# Editing a minibinder against a CBS domain-containing protein

The target is a CBS domain-containing protein from Candidatus Thermoplasmatota, or possibly one domain of it.

Target sequence: MEKICIRDIMSENPVMINKKASVLDAVKEMKSEMVGSIIVVEDGKPIGILTESDILRKIVAEEKDAAKVAVEEVMSSPPITISPDANIEEAVKIMGKYKIRRLPVVENGKLIGMVTERDIMQVSPLIMDIIEEWAEINRQRLAYRKEKKFMSGKCEECGMLSQRLLNVDGRLLCESCAEIVG

Starting binder, 94 residues: SQMEREMQKILDDLQKNVADIMKESIRKGIPLDESFAMFEKEAVKFIKAQLKTFIKWGGKGEPNAFKFSKEQLAALKEVLKEIKKFQDDWMANQ

Here is the predicted structure of the unmutated complex.
């Protein structure tokens, strides 16, 4: 089931804020939506991410007034994003490489969703259980097809031509000889 | 709950669509590999629909948003068992 992608696990209503909004407005929105980061957008395009760490380091630690600072002034930019057509492994790799736990999902330059490390951890075991059950059904079908492919040729015991030779201890035998030897 | 009704609806759709594929495959003599591809498409649709339901209700704090009930799991396993039986029966009739 390689067709399961980020679009299938993402949240489709990402929390976002305009670049000119104040950091205080962003904090209020993050509090209301119960999120640890917010996507900064311009005309529906993600241009940055504002995190709790950004706010602590750039506003609180510097004793700035959050009401007087625009999010574009302190956001992390450009944002690290992912395609909705990417698979889960690609998302985990990006999250590990950049040490981030939240990825905006972007399609055709537009923010369409958000995927988190928590989302991946919560859904992966459920997906794997179903995929494993299905893979077993497919393996049984493919094994049946392989098993029913018969070799044709000359029986190594009796010398008769057969279209149904069986491998018995490295010898190719017709069905009759295979029954006797077996 | 409304989440459980949505999850059940998705499972009911899978059961109906799989049964319809089996019926049409027998009636039209559809080759096994083609019937398997149809079952696979339904399995993928089921997984995607259930994931959307899990995420929707998990985002609203529903405590069982990422769990099938025992009854739903049993029903899903029965659907997979029916697909396996269909394949076994098809193979036996060759």
């Amino acid at each position: 089931m390689e067709k399961i992608c980020i679009r299938d696990i993402m949240s489709e209503n990402p929390v976002m804020i305009n670049k000119k909004a104040s950091v205080l407005d962003a904090v209020k929105e993050m509090k209301s939506e119960m999120v640890g980061s917010i996507i900064v957008v311009e005309d529906g395009k993600p241009i940055g991410i504002l995190t709790e760490s950004d706010i602590l380091r750039k506003i609180v630690a510097e004793e700035k007034d959050a009401a007087k600072v625009a999010v574009e002034e302190v956001m992390s930019s450009p944002p690290i994003t992912i395609s909705p057509d990417a698979n889960i492994e690609e998302a985990v790799k990006i999250m590990g490489k950049y040490k981030i736990r939240r990825l905006p999902v972007v399609e055709n330059g537009k923010l369409i969703g958000m995927v988190t490390e928590r989302d991946i951890m919560q859904v992966s075991p459920l997906i794997m259980d179903i995929i494993e059950e299905w893979a077993e059904i497919n393996r049984q079908r493919l094994a049946y097809r392989k098993e029913k492919k018969f070799m044709s040729g000359k029986c190594e015991e009796c010398g008769m031509l057969s279209q149904r030779l069986l491998n018995v201890d490295g010898r190719l035998l017709c069905e009759s000889c295979a029954e006797i030897v077996g | 709950s409304q989440m459980e009704r949505e999850m059940q609806k998705i499972l009911d759709d899978l059961q109906k669509n799989v049964a319809d594929i089996m019926k049409e495959s027998i009636r039209k003599g559809i080759p096994l590999d083609e019937s398997f591809a149809m079952f696979e498409k339904e399995a993928v649709k089921f997984i995607k629909a259930q994931l959307k339901t899990f995420i929707k209700w998990g985002g609203k704090g529903e405590p069982n948003a990422f769990k099938f009930s025992k009854e739903q799991l049993a029903a899903l396993k029965e659907v997979l068992k029916e697909i396996k039986k269909f394949q076994d029966d098809w193979m036996a009739n060759q």

The site is largely helical. Its nonpolar surface includes target I4, I9, V123, L126, I127, I130, W134 and I137, and its charges include target D8, D129, E133, R141 and R145. The binder faces it with helices 2 and 3.

All structures and binding outcomes here come from computation, not measurement. Each variant is built on and compared with the best design so far, called the incumbent. Residues belong to the binder unless marked as the target's.

## Variant 1: K84->N

K84, on helix 3, grazes target Q140. Would you expect asparagine to make a better or a worse binder?

Prediction: Neither; it stays comparable. N84 hydrogen-bonds to target Q140, but the pose shifts and L32 and F36 lose contacts, perhaps cancelling any benefit. The start remains the incumbent.

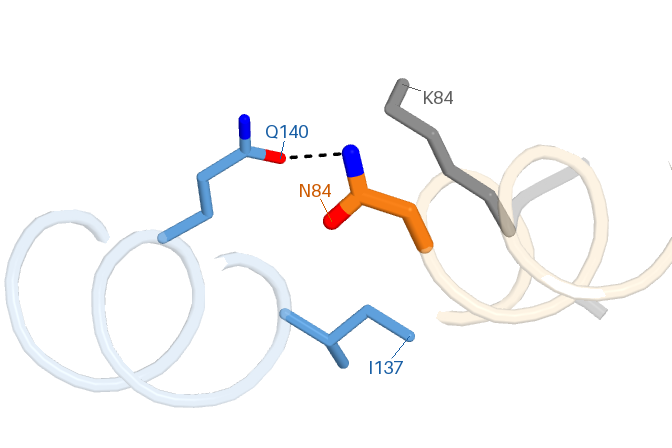
K84->N, with the old side chain gray, the new one orange, and target I137 and Q140 blue. In every panel, a dashed line is a polar contact in that particular model; only those that persist from model to model count as bonds in the text.

## Variant 2: K48->Y

K48, on helix 2, lies against target I4 and forms a salt bridge with target D8. What verdict describes the effect of tyrosine on binding?

Prediction: Decline. The variant has no reliable pose, and lysine stays. Tyrosine has no positive charge to pair with target D8, a likely cause.

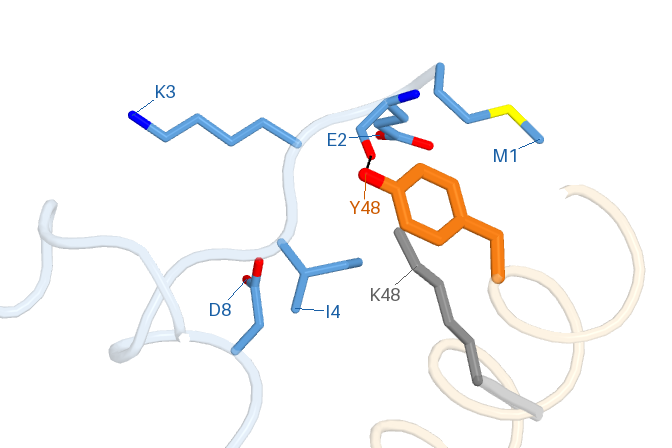
K48->Y beside target M1, E2, K3, I4 and D8.

## Variant 3: L73->M

L73, on helix 3, makes no lasting contact with the target. True or false: with methionine, the design no longer binds as well as the incumbent?

Prediction: False; it binds better, and becomes the incumbent. M73 makes no lasting contact either, although I55 now meets target D119. The contacts do not clearly explain the gain.

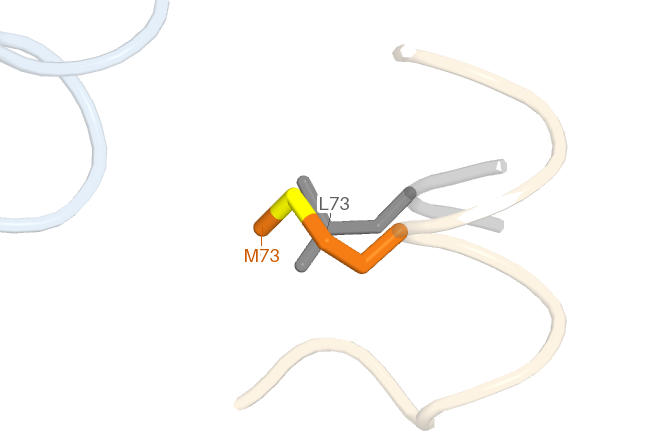
L73->M, with no target residue near enough to draw.

## Variant 4: L51->T

L51, on helix 2, nestles among target I9, V123 and I127. Is binding impaired by threonine?

Prediction: Yes, severely, so leucine stays. No dependable pose emerges. Threonine is shorter and more polar, and probably fills this hydrophobic patch poorly.

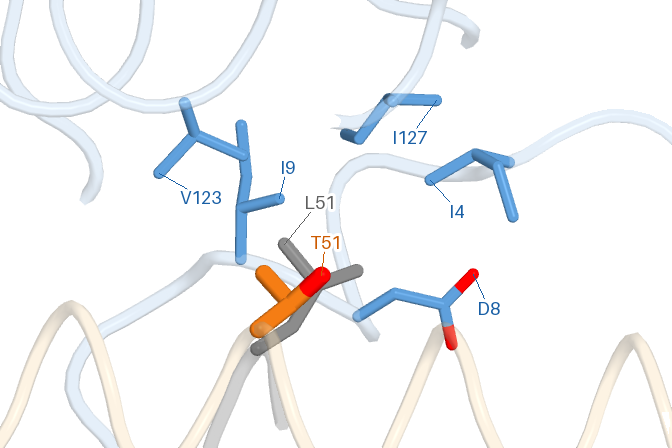
L51->T among target I4, D8, I9, V123 and I127.

## Variant 5: Q87->E

Q87, on helix 3, hydrogen-bonds to target Q140 and the backbone of target I137, and rests on target R141. Does glutamate make a better or a worse binder?

Prediction: A far worse binder, with an uncertain pose; the edit is dropped. Glutamate cannot donate a hydrogen bond to a backbone carbonyl as glutamine can, which may outweigh any attraction to the arginine.

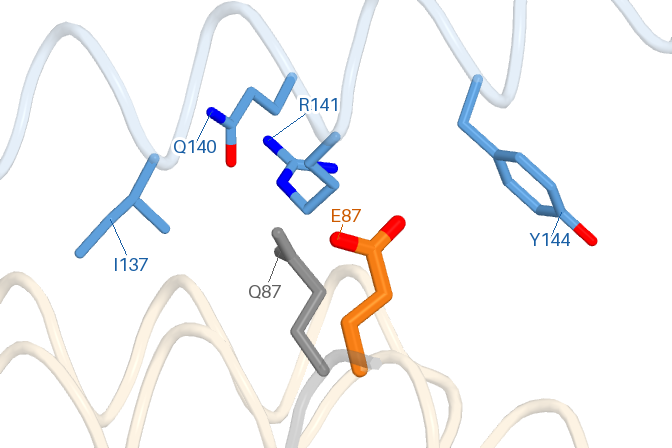
Q87->E near target I137, Q140, R141 and Y144.

## Variant 6: D33->S

D33, on helix 2, forms salt bridges with target R141 and R145. What does serine mean for binding?

Prediction: Decline, and a steep one. The binder cannot be placed with confidence, and aspartate stays. A small neutral hydroxyl presumably cannot replace the charge pairing.

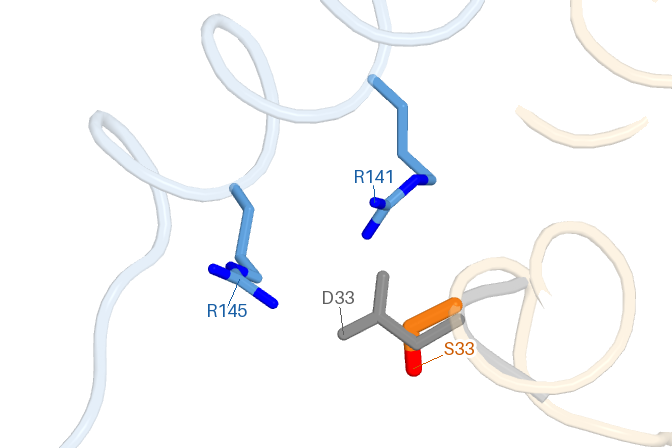
D33->S, overlaid on the earlier design's pose, with target R141 and R145.

## Variant 7: K84->Y

In the incumbent, K84 leans on target I137. True or false: tyrosine here weakens binding?

Prediction: True, it binds less well and is set aside. Y84 lies against target Q140 and other contacts form, but L32 and F36 lose some of theirs. Asparagine brought the same losses without a penalty, so the ring's bulk may contribute.

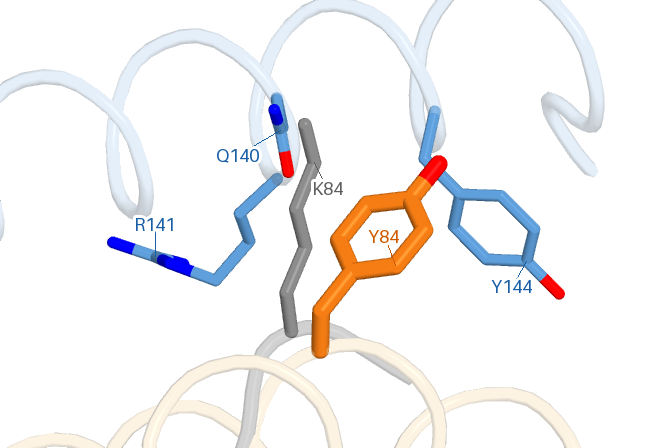
K84->Y, with the old binder overlaid on the new pose, near target Q140, R141 and Y144.

## Variant 8: E40->R

E40, on helix 2, sits against target W134. Does arginine impair binding?

Prediction: Yes, greatly, and glutamate is retained. There is no trustworthy pose to inspect. Reversing the charge near target R141 may cause repulsion, and the longer chain may fit badly.

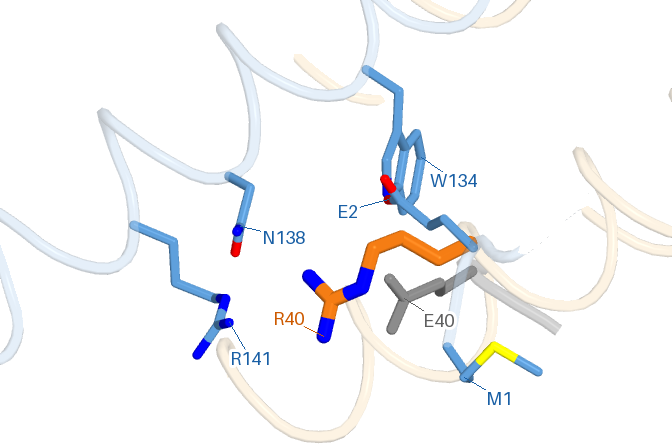
E40->R, overlaid on the earlier design's pose, with target M1, E2, W134, N138 and R141.

## Variant 9: F36->M

F36, on helix 2, touches target W134, I137, N138 and R141. How would you assess methionine: better or worse?

Prediction: A far better binder, and the new incumbent. M36 touches only target W134 and R141. Elsewhere, F54 moves from target L126 to target Q122, K70 and M73 reach target L126, and F39 and F66 give up contacts. A slimmer, flexible side chain may let the helices settle more favorably.

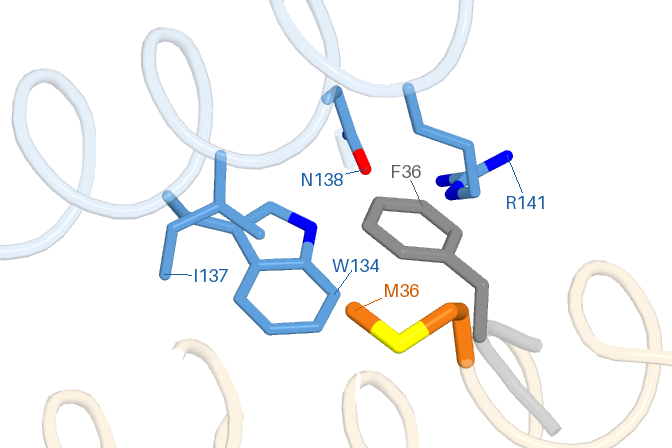
F36->M against target W134, I137, N138 and R141.

## Variant 10: I47->L

I47, on helix 2, contacts target I4 and I130. Which word sums up the consequence of leucine for binding?

Prediction: Decline, by a wide margin, so isoleucine stays. L47 keeps those partners and adds target I127, but F54 slips back to target L126 and K70 leaves it. Leucine's different branching may disturb the wider fit, even though its size is the same.

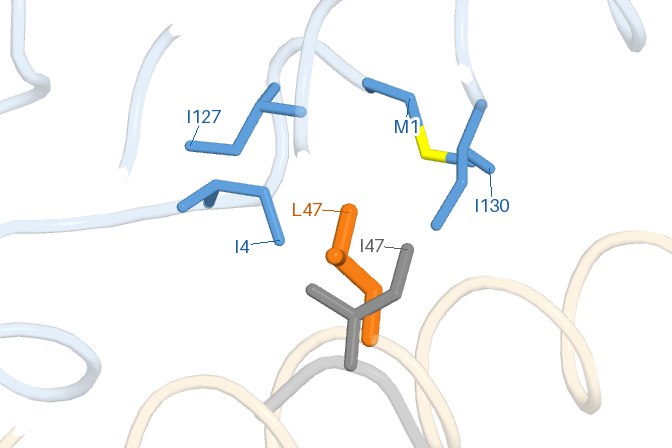
I47->L among target M1, I4, I127 and I130.

## Variant 11: K52->H

K52, on helix 2, only brushes target R7, D8 and E12. True or false: with histidine, binding falls short of the incumbent's?

Prediction: False; it binds about as well, and the incumbent stands. H52 rests on target D8 and hydrogen-bonds to it. At the interface's edge, such a bond may simply replace one to water.

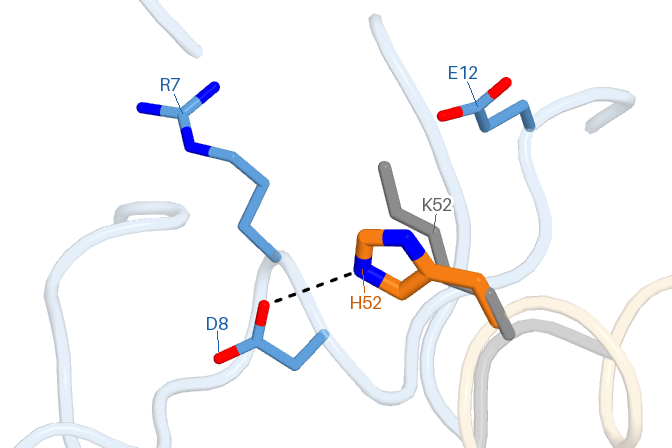
K52->H near target R7, D8 and E12.

## Variant 12: K84->R

K84 still lies against target I137. Is binding impaired by arginine?

Prediction: No, it is preserved, though the edit is not carried forward. R84 keeps that contact and hydrogen-bonds to target Q140. As with asparagine, this bond appears to bring little net benefit.

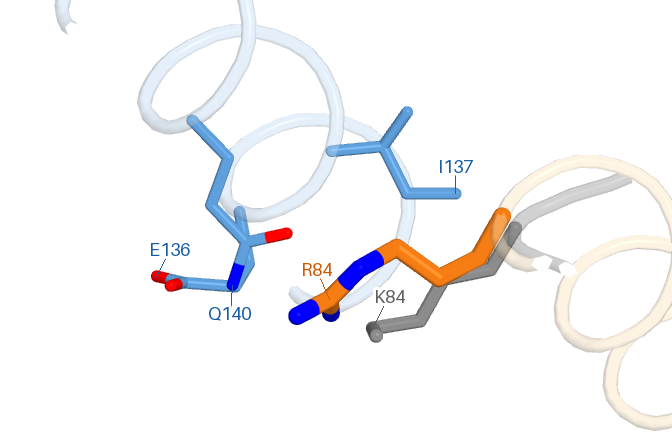
K84->R beside target E136, I137 and Q140.

## Variant 13: L80->F

L80, on helix 3, fits against target I130, E133 and W134. Will phenylalanine turn this into a better or a worse binder?

Prediction: A much worse binder; leucine remains. F80 has the same partners, but the contacts of F54 and K70 change as they did with I47->L. The larger ring may push the binder out of its favored position.

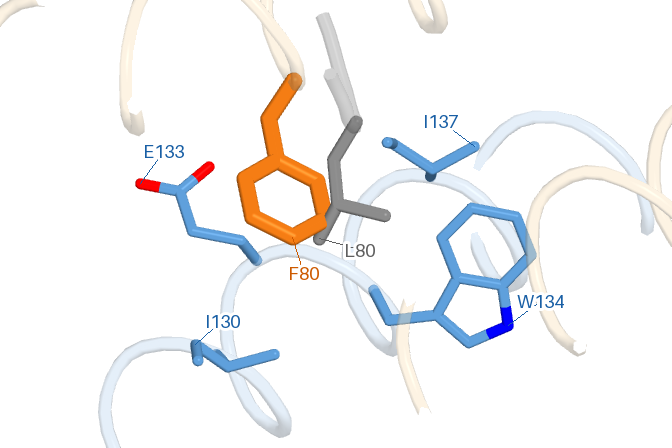
L80->F against target I130, E133, W134 and I137.

## Variant 14: K81->R

K81, on helix 3, makes only glancing contact with target E133. Can you give arginine's effect on binding?

Prediction: Decline, a large one, and the edit is discarded. R81 keeps the charge and has no persistent target contact. The contacts leave this result unexplained.

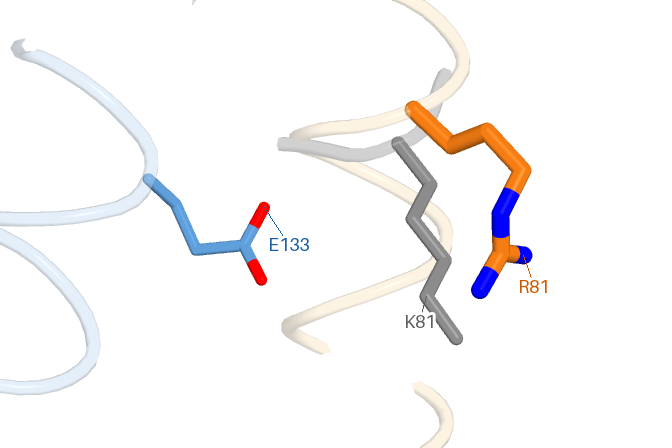
K81->R near target E133.

## Variant 15: S69->Y

S69, on helix 3, just reaches target L126. True or false: with tyrosine, the design binds less well than the incumbent?

Prediction: False; it binds better and takes over as incumbent. Y69 covers target V123 and L126 and hydrogen-bonds to the backbone of target V123. L51 also gains target D8, while L80 loses target E133. The ring probably reaches nonpolar surface that serine could not, with its hydroxyl as an anchor.

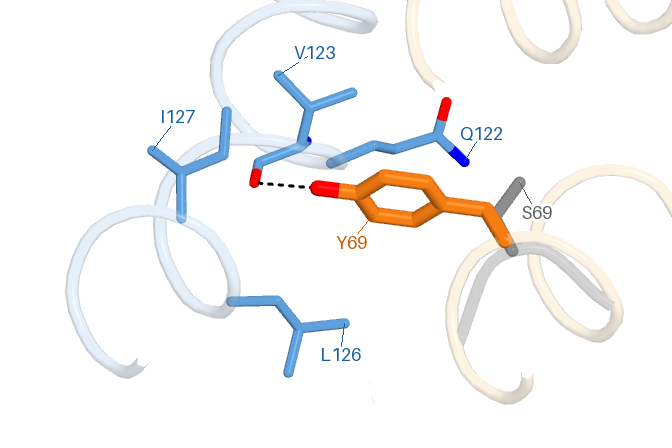
S69->Y beside target Q122, V123, L126 and I127.

## Variant 16: F39->I

F39, on helix 2, now only skims target W134. Does binding suffer with isoleucine?

Prediction: No, it is preserved, and the incumbent is unchanged. I39 meets target W134 and E40 hydrogen-bonds to that ring, among other gains, but K77 loses its salt bridge with target D129. These changes may offset each other.

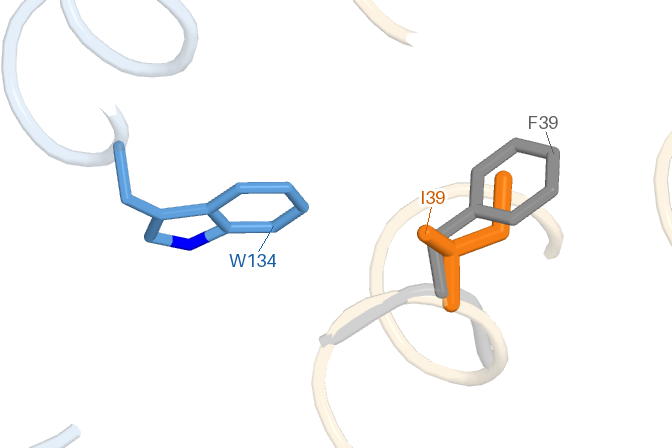
F39->I next to target W134.

## The final design

The best design overall is variant 15, carrying F36->M/S69->Y/L73->M. It is predicted to bind far better than the start, and its interface is modelled with confidence.

Final sequence: SQMEREMQKILDDLQKNVADIMKESIRKGIPLDESMAMFEKEAVKFIKAQLKTFIKWGGKGEPNAFKFYKEQMAALKEVLKEIKKFQDDWMANQ

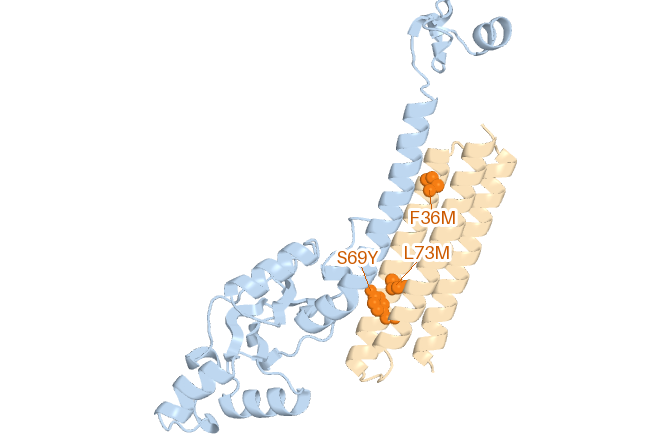
The final complex, with the target pale blue, the binder pale orange, and side chains that differ from the start as orange spheres.

## What this target wants

The predictions favor a closely fitted aliphatic core: I47 against target I4, L51 among target I9, V123 and I127, and L80 against target I130 and W134. They prefer flexible methionine to phenylalanine at 36, tyrosine at 69 to reach target V123 and L126, and, for less clear reasons, methionine at 73.

Around that core, they favor matched polar groups: D33 for target R141 and R145, K48 for target D8, E40 beside target M1 and W134, and a hydrogen-bond donor, Q87, for the backbone of target I137.

Positions 39, 52 and 84 tolerate some change, though added contacts there bring no predicted gain. The computed outcomes argue against removing or reversing the matched charges, and against glutamate at 87, threonine at 51, or aromatic rings at 80 and 84. Even conservative edits need checking, since I47->L and K81->R both carry large predicted costs.